# Mutating a nanobody against a DUF721 domain-containing protein

The starting design was a 121-residue nanobody that lay across the helices of its target, a DUF721 domain-containing protein from Bacteroidota, with one loop reaching a neighbouring strand. All structures and binding effects described here were predicted by computation, and none was measured in an experiment.

Target sequence: MRQKNDFTLAEAMRAMIQEYRLGTQLNEVRIQGLWAKLMGKTISTYTSQITVRKGVLYLTILSGPLKHELSYAKDKIRDLINEELGESYIQDVVIR

Starting nanobody: EVQLVESGGGVVQPGGSLRLSCAASGFPIRDFAMSWVRQAPGKGPEWVSAILGRRGNTYYADSVKGRFTISRDNSKNTLYLQMNSLRPEDTALYYCAKDDGAFGPSSIDISSQGTLVTVSS

Folding the sequences together gives this model.
């Protein structure tokens, strides 16, 4: 009994997701991948932490000048990420 | 241009160990869900283990818990699977897989080759 397509693989991995209740962790992964795509390699490299708690996106930025620049873009960051996720998942952004 | 290249498979006796490697290019593995998947002859694919995103949380199928360890070296962009206490039922073609967290049919990147592990009694 042999299965040959990515559909079967995706179904097997979804069972794991449900068993371990990974929805929140996977949204963090999606945002982490989006972060590099939206902001570029340099900003992603200086970003040491990307986490979400209760609808708040926490970004830890290792560069003082970059931290300062991004603090003026918090609403834009929220809107871009929610647009890419297809839902209003992030309600606020905190830059540390 | 995502590329995943596995190595480290081979023939080993029951109770033995192997360490698989997956060299990734075209994306930074620390930002994605990285998994090991295996397919035994005549069976469908089975998820084995995953390490998720920057947190690096790890998860294992019940069949391998306590025997297998997933890890990665983000500076080398390489994923690992340490397999200990191997059993004949671990015989399979092993693949690494990358997903952005959607886990849909078209969002999973998997290599075309894999690395063969044979545990012969």
């Amino acid at each position: 009994m042999r299965q040959k397509n990515d559909f079967t693989l995706a179904e097997a991995m979804r069972a794991m997701i449900q068993e371990y209740r990974l929805g929140t962790q996977l949204n963090e992964v999606r945002i982490q991948g989006l972060w590099a795509k939206l902001m570029g390699k340099t900003i992603s490299t200086y970003t040491s932490q990307i986490t979400v708690r209760k609808g708040v996106l926490y970004l830890t930025i290792l560069s003082g000048p970059l931290k300062h620049e991004l603090s003026y873009a918090k609403d834009k960051i929220r809107d871009l990420i929610n647009e890419e996720l297809g839902e209003s998942y992030i309600q606020d952004v905190v830059i540390r | 241009e995502v590329q995943l290249v596995e190595s480290g498979g081979g023939v080993v006796q029951p109770g033995g160990s192997l360490r698989l490697s997956c060299a990734a290019s075209g994306f930074p593995i620390r930002d994605f869900a990285m998994s090991w998947v295996r397919q035994a002859p005549g069976k469908g694919p089975e998820w084995v283990s995953a390490i998720l995103g920057r947190r690096g949380n790890t998860y294992y199928a019940d069949s391998v818990k306590g025997r297998f360890t997933i890890s990665r070296d983000n500076s080398k962009n390489t994923l690992y699977l340490q397999m200990n206490s191997l059993r004949p039922e671990d015989t399979a073609l092993y693949y690494c897989a990358k997903d952005d967290g959607a886990f849909g049919p078209s969002s999973i990147d998997i290599s075309s080759q894999g690395t063969l592990v044979t545990v012969s009694s």

Residues are numbered sequentially along each chain, not by an antibody scheme. The nanobody's framework residues V37, P45 and W47 covered a largely hydrophobic face formed by target T8, L9, M13, M16 and Y20. In CDR1, D31 and F32 rested on target Q32 and G33. CDR2 set R54 against target Q32 and I50 and paired R55 with target E28, while in CDR3, F103 lay on target M13, I17 and L26.

## A33L, R55I and I110V

The A33L, R55I and I110V mutant was predicted to bind much more weakly than the starting design. It could not be placed reliably on the target. Isoleucine could not keep R55's salt bridge to target E28, leucine may have crowded target V29, and valine shortened a side chain that had touched target L9. Any of these could have contributed.

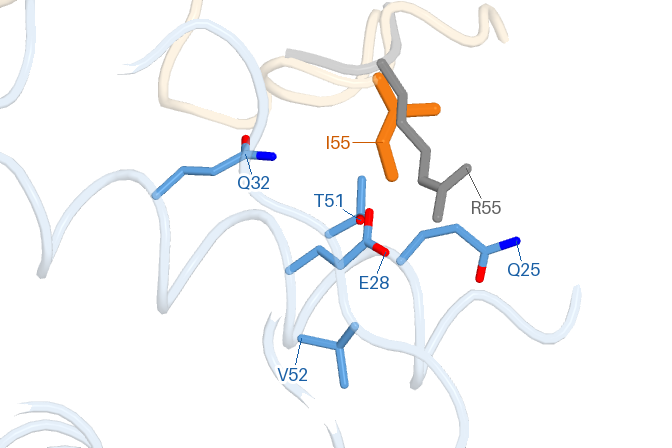
R55I overlaid on the earlier pose, with the old side chain gray, the new one orange, and target residues including E28 and Q32 blue. Throughout, dashed lines are the polar contacts of just the one model drawn; only those that persist from model to model count as bonds in the text.

## F32W and R55K

Together, F32W and R55K were predicted to impair binding. No dependable pose emerged. Tryptophan may have been too bulky where F32 had met target G33, and lysine, although still positive, lacked arginine's broad hydrogen-bonding group for target E28.

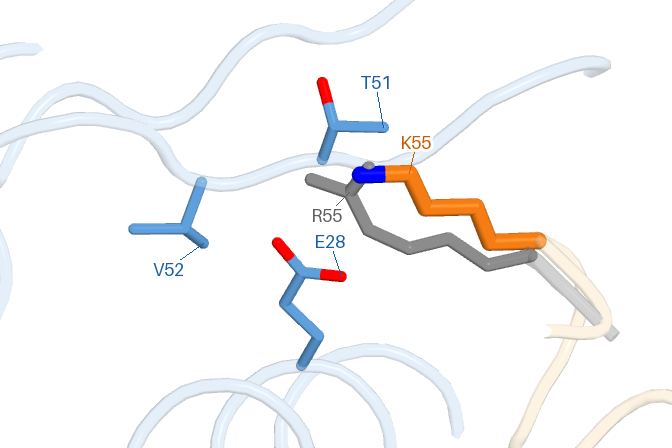
R55K beside target E28, T51 and V52.

## D31N, R54K and R55T

Combining D31N, R54K and R55T was predicted to diminish binding sharply. Binder D31 and R54 had both touched target Q32, and R54 had hydrogen-bonded to the backbone of target T47. The mutant's placement was uncertain, but threonine had no charge to offer target E28.

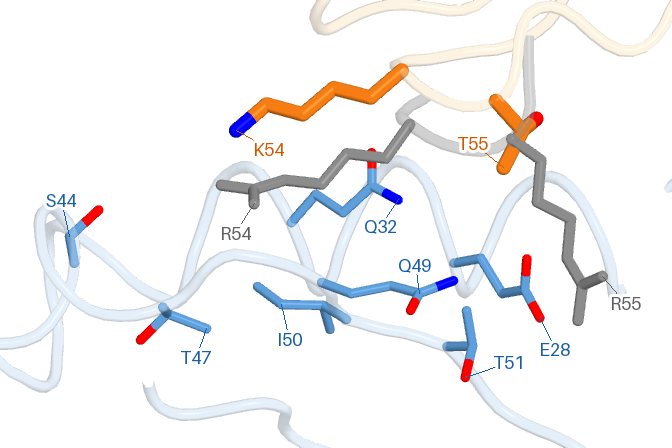
R54K and R55T near target E28, Q32, T47 and I50.

## G53S and D100N

Much weaker binding was predicted for G53S with D100N, so the starting design remained the current lead. Binder G53 had grazed target V29 and Q32, and D100 had shared a backbone hydrogen bond with target R30, which asparagine could also make. Those contacts did not explain the loss, and the mutant gave no trustworthy pose.

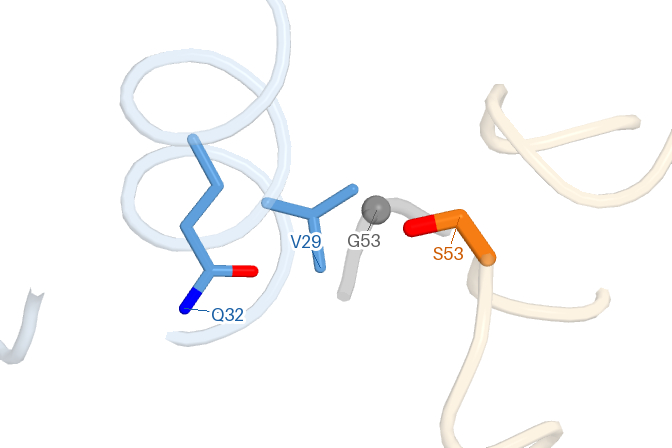
G53S next to target V29 and Q32.

## N57I and P105W

The N57I and P105W mutant was predicted to bind more weakly. Binder position 57 lost its marginal contact with target Q25. In CDR3, P105 had rested on target F7, whereas tryptophan lay on target M13 and I17. It may have competed there with binder F103, or the loop may have missed proline's rigidity.

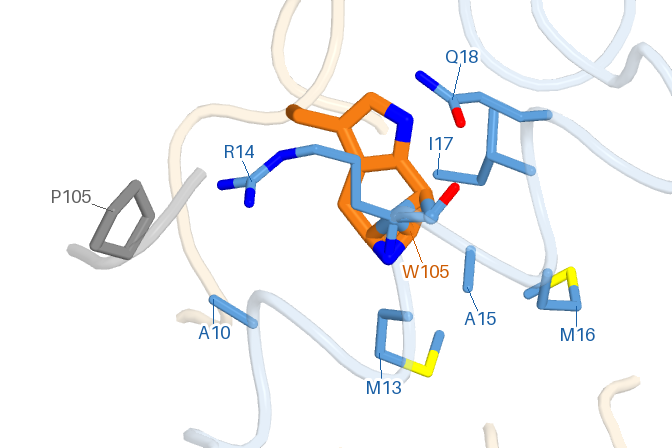
P105W near target M13 and I17, with the old binder laid onto the new pose.

## R54Q, D100Q and G101P

R54Q, D100Q and G101P were predicted to improve binding, and this mutant became the current lead. Q54 kept the contacts with target Q32 and hydrogen-bonded to the backbone of target I50 in place of T47. In CDR3, the backbone hydrogen bond to target R30 passed from position 100 to P101.

The pose shifted, and CDR1 gained hydrogen bonds from binder R30 to the backbone of target S48 and between the backbones of binder D31 and target G33. Binder I108 left target A10. Replacing a flexible glycine with proline plausibly steadied CDR3, although the three mutations could not be credited separately.

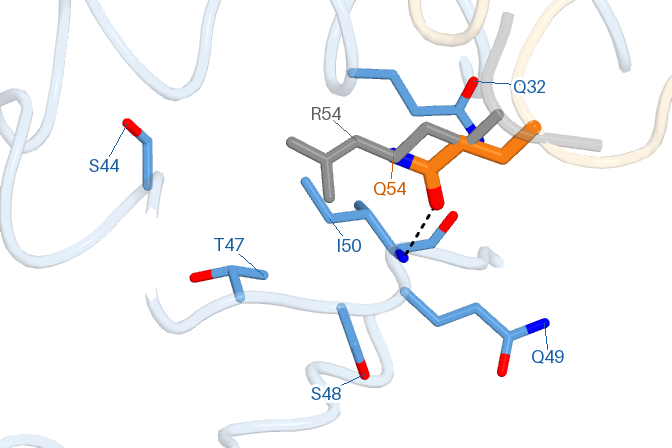
R54Q with target Q32, T47, S48 and I50.

## D31F and D99T

Against the new lead, D31F with D99T was predicted to diminish binding. F31 spread over target Q32, A36 and I50 but lacked the backbone bond to target G33, and T99 lost the aspartate's contact with target M13. As the pose moved, binder R30 released target S48. New contacts, including a bond from binder Q54 to that same backbone, apparently did not compensate.

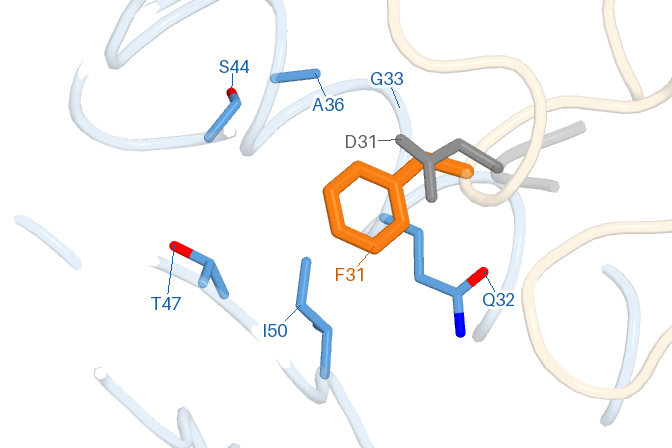
D31F among target Q32, G33, A36 and I50.

## A33V and Q100D

A33V and the reversion Q100D were predicted to boost binding, and both were carried forward alongside R54Q and G101P. Alanine had only skimmed target L26 and V29, whereas valine settled against V29. Binder W47 gained contact with target A12 and binder P105 with target L26, while binder K65 hydrogen-bonded to target Y20. Position 100 made no lasting contact as either residue, so a better hydrophobic fit at 33 was the simpler explanation, though the restored charge could have helped indirectly.

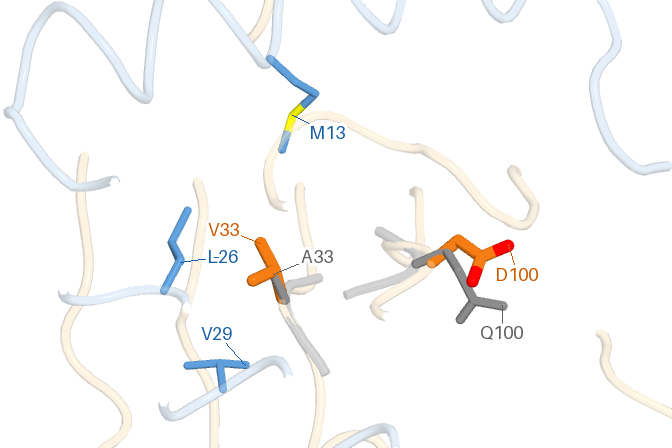
A33V and Q100D with target M13, L26 and V29.

## A50L and I108Y

Adding A50L and I108Y to this lead was predicted to impair binding. L50, at the base of CDR2, reached target M16. However, tyrosine gave up I108's contacts with target L9 and M13 and only brushed target D6, and binder L52 and P105 both came off target L26. The lost hydrophobic packing probably outweighed the gains.

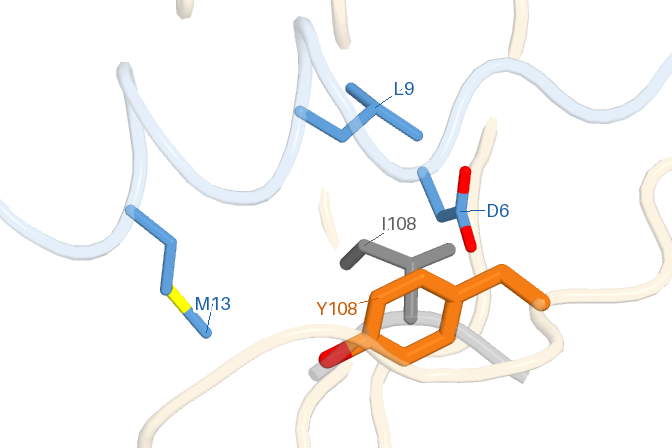
I108Y with target D6, L9 and M13.

## R55E and P105S

The R55E and P105S mutant was predicted to bind far more weakly. Reversing the charge removed a like-charge pairing with target R53, but put a carboxylate beside target E28 where a salt bridge had been. Serine also surrendered proline's packing against target I17 and L26. Repulsion and reduced burial probably both counted.

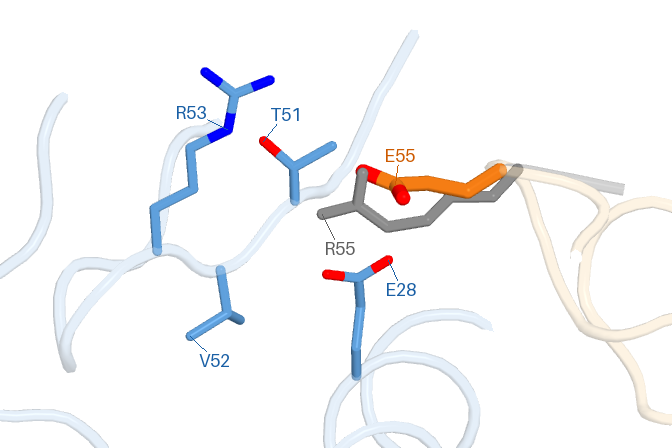
R55E near target E28 and R53.

## D31T, L52F and R55K

D31T, L52F and R55K were predicted to impair binding severely. L52 had touched target L26, and phenylalanine added target L22, Q25 and V29. Yet K55 kept the salt bridge to target E28 without arginine's packing, and hydrogen bonds were lost from binder T31, R30 and K65 to target G33, S48 and Y20, respectively. The larger ring may have gained its contacts at the expense of the surrounding fit.

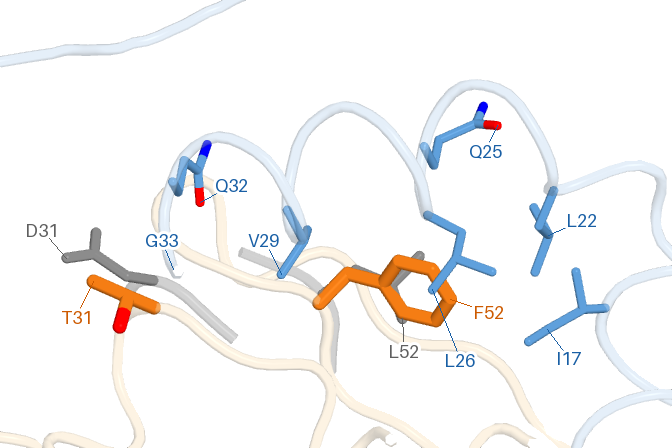
L52F and D31T with target L22, Q25, L26, V29 and Q32.

## R30G, V33G and P101M

With R30G, V33G and P101M, the nanobody was predicted to bind much more weakly. No convincing pose was found. The glycines removed side chains that had engaged target S48 and V29 and probably loosened CDR1. Methionine replaced a proline that had nestled against target R30, G33 and L34.

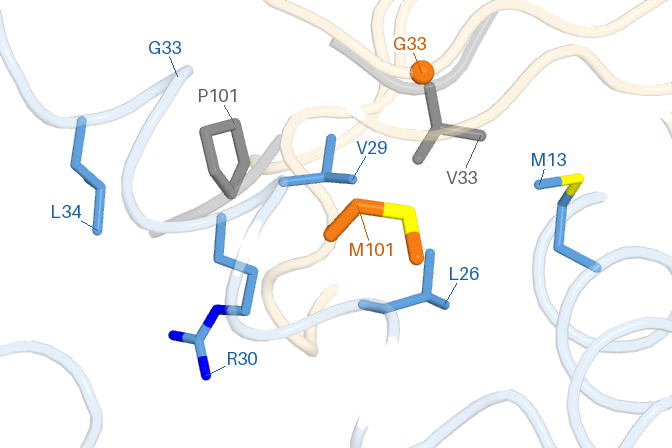
P101M and V33G overlaid on the earlier pose, near target V29, R30, G33 and L34.

## F32M and D109Y

Pairing F32M with D109Y was predicted to diminish binding greatly. M32 still touched target G33, and Y109 covered target L9, A10 and M13, where aspartate had merely grazed target M1. However, binder P105 lost target I17 and L26, and binder K65 lost target Y20. Accommodating the tyrosine may have pulled CDR3 out of position.

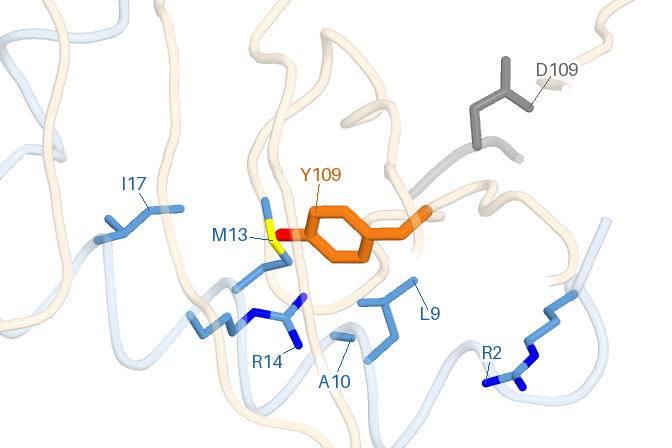
D109Y beside target L9, A10 and M13.

## Q54D and D109R

Far weaker binding was predicted for Q54D with D109R. The mutant had no well-defined pose. Aspartate was shorter than glutamine and lacked its amide donor, so it probably could not bond to the backbone of target I50. The marginal contact at binder position 109 said little about the charge reversal there.

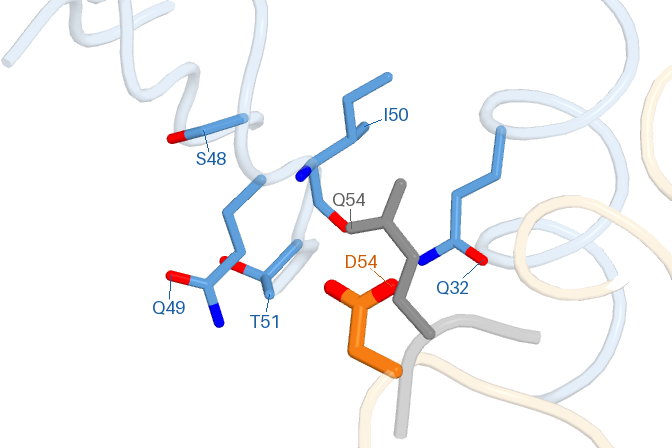
Q54D overlaid on the earlier pose, near target Q32 and I50.

## D31L, P101V and F103Q

The D31L, P101V and F103Q mutant was predicted to bind much more weakly. V101 retained the backbone bond to target R30 but traded target G33 and L34 for L26 and V29, while binder V33 lost its own contact with V29. The CDR1 hydrogen bonds to target G33 and S48 also disappeared, suggesting that both loops were seated less well. Binder F103 had hardly touched the target in the current lead, so its role was unclear.

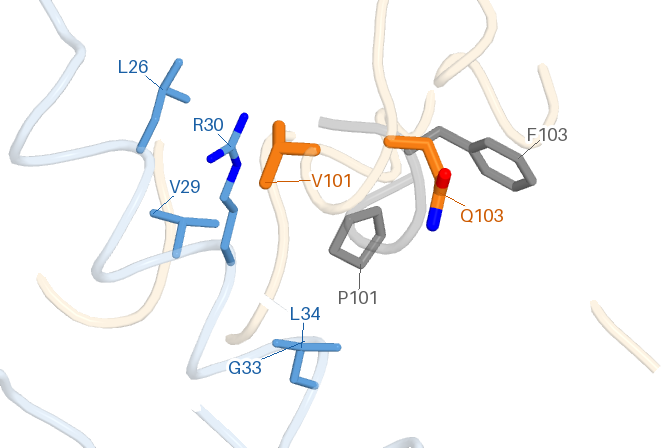
P101V and F103Q with target L26, V29, R30, G33 and L34.

## F32N, S35R and G104D

F32N, S35R and G104D were predicted to impair binding greatly. N32 kept only a faint trace of phenylalanine's contact with target G33, D104 made no stable contact, and binder P105 left target I17. R35 touched target M13 as serine had, but placing a large charged group on that hydrophobic face was probably costly.

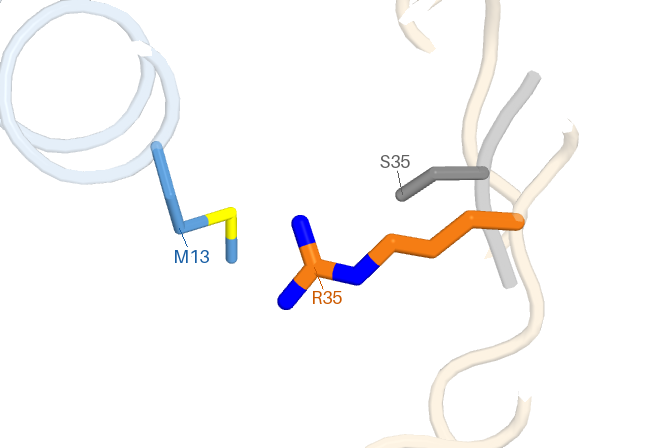
S35R against target M13.

## V33Y and Y59R

V33Y with Y59R was predicted to diminish binding steeply. The complex could not be modelled with confidence. Tyrosine was probably too large for valine's place against target V29, and arginine replaced a binder tyrosine that had lain on target Y20 and L22 and hydrogen-bonded to target Q25.

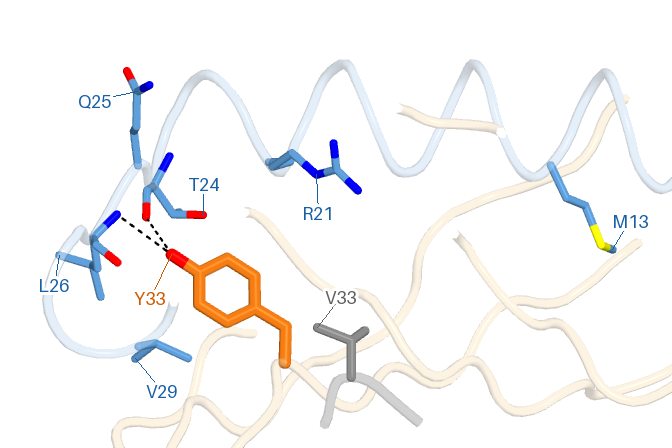
V33Y near target Q25, L26 and V29.

## R55Y and P101V

The mutant carrying R55Y and P101V was predicted to bind far more weakly. Its position on the target was unresolved. Tyrosine could not form a salt bridge with target E28, and valine may again have failed to reproduce proline's fit against target G33 and L34.

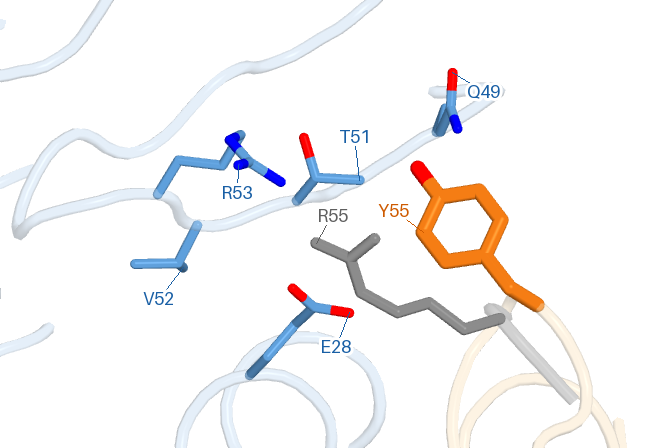
R55Y overlaid on the earlier pose, near target E28, T51 and R53.

## V33Y, Q54L and R55L

Together, V33Y, Q54L and R55L were predicted to impair binding severely. There was no reliable pose to inspect, but the leucine side chains could supply neither the hydrogen bond to target I50 nor the salt bridge to target E28, and tyrosine may have crowded target V29.

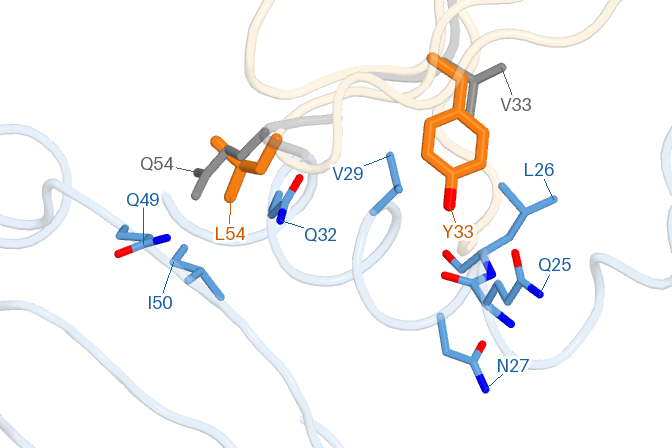
V33Y and Q54L overlaid on the earlier pose, with target V29, Q32 and I50.

## The final design: A33V, R54Q and G101P

The best design overall carried A33V, R54Q and G101P, with position 100 returned to aspartate. It was predicted to bind much more tightly than the starting nanobody, and its interface was modelled with moderate confidence.

Final nanobody: EVQLVESGGGVVQPGGSLRLSCAASGFPIRDFVMSWVRQAPGKGPEWVSAILGQRGNTYYADSVKGRFTISRDNSKNTLYLQMNSLRPEDTALYYCAKDDPAFGPSSIDISSQGTLVTVSS

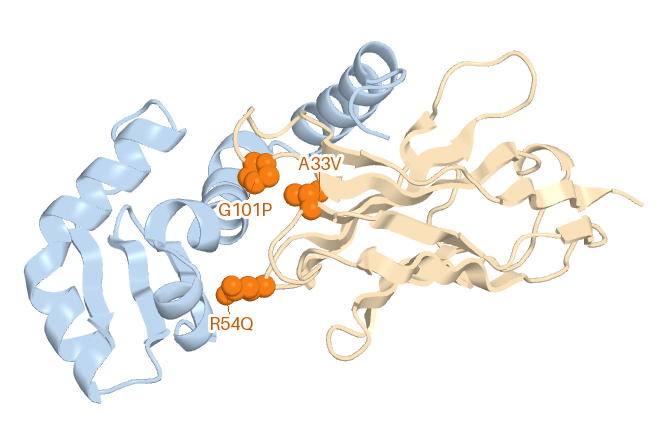
The whole final complex, with the target pale blue, the binder pale orange and the side chains that differ from the start as orange spheres.

## What the target wanted from a binder

Every mutant combined mutations, so preferences at single positions remain inferences. The predictions favored hydrophobic cover for the target helix from L9 to Y20, supplied by binder V37, P45, W47, Y59, P105 and I108. Along the next helix they favored moderately sized side chains, with binder L52 on target L26, binder V33 on target V29, and binder P101 on target R30, G33 and L34. Binder F32 added an aromatic ring over target G33.

At the polar edge, the predictions favored glutamine at binder position 54 and arginine at 30 to hydrogen-bond to the target strand's backbone, aspartate at 31 beside target Q32 and G33, and arginine at 55 to pair with target E28. Every mutant that replaced R55, even with lysine, was predicted to bind more weakly.

The predictions disfavored mutants with an acid at binder position 54 or 55, glycine or a large residue at 33, arginine at 35 or 59, or the loss of proline at 101 or 105. They also argued against adding aromatic bulk simply to touch more of the target, since the new contacts repeatedly came with lost packing or hydrogen bonds elsewhere.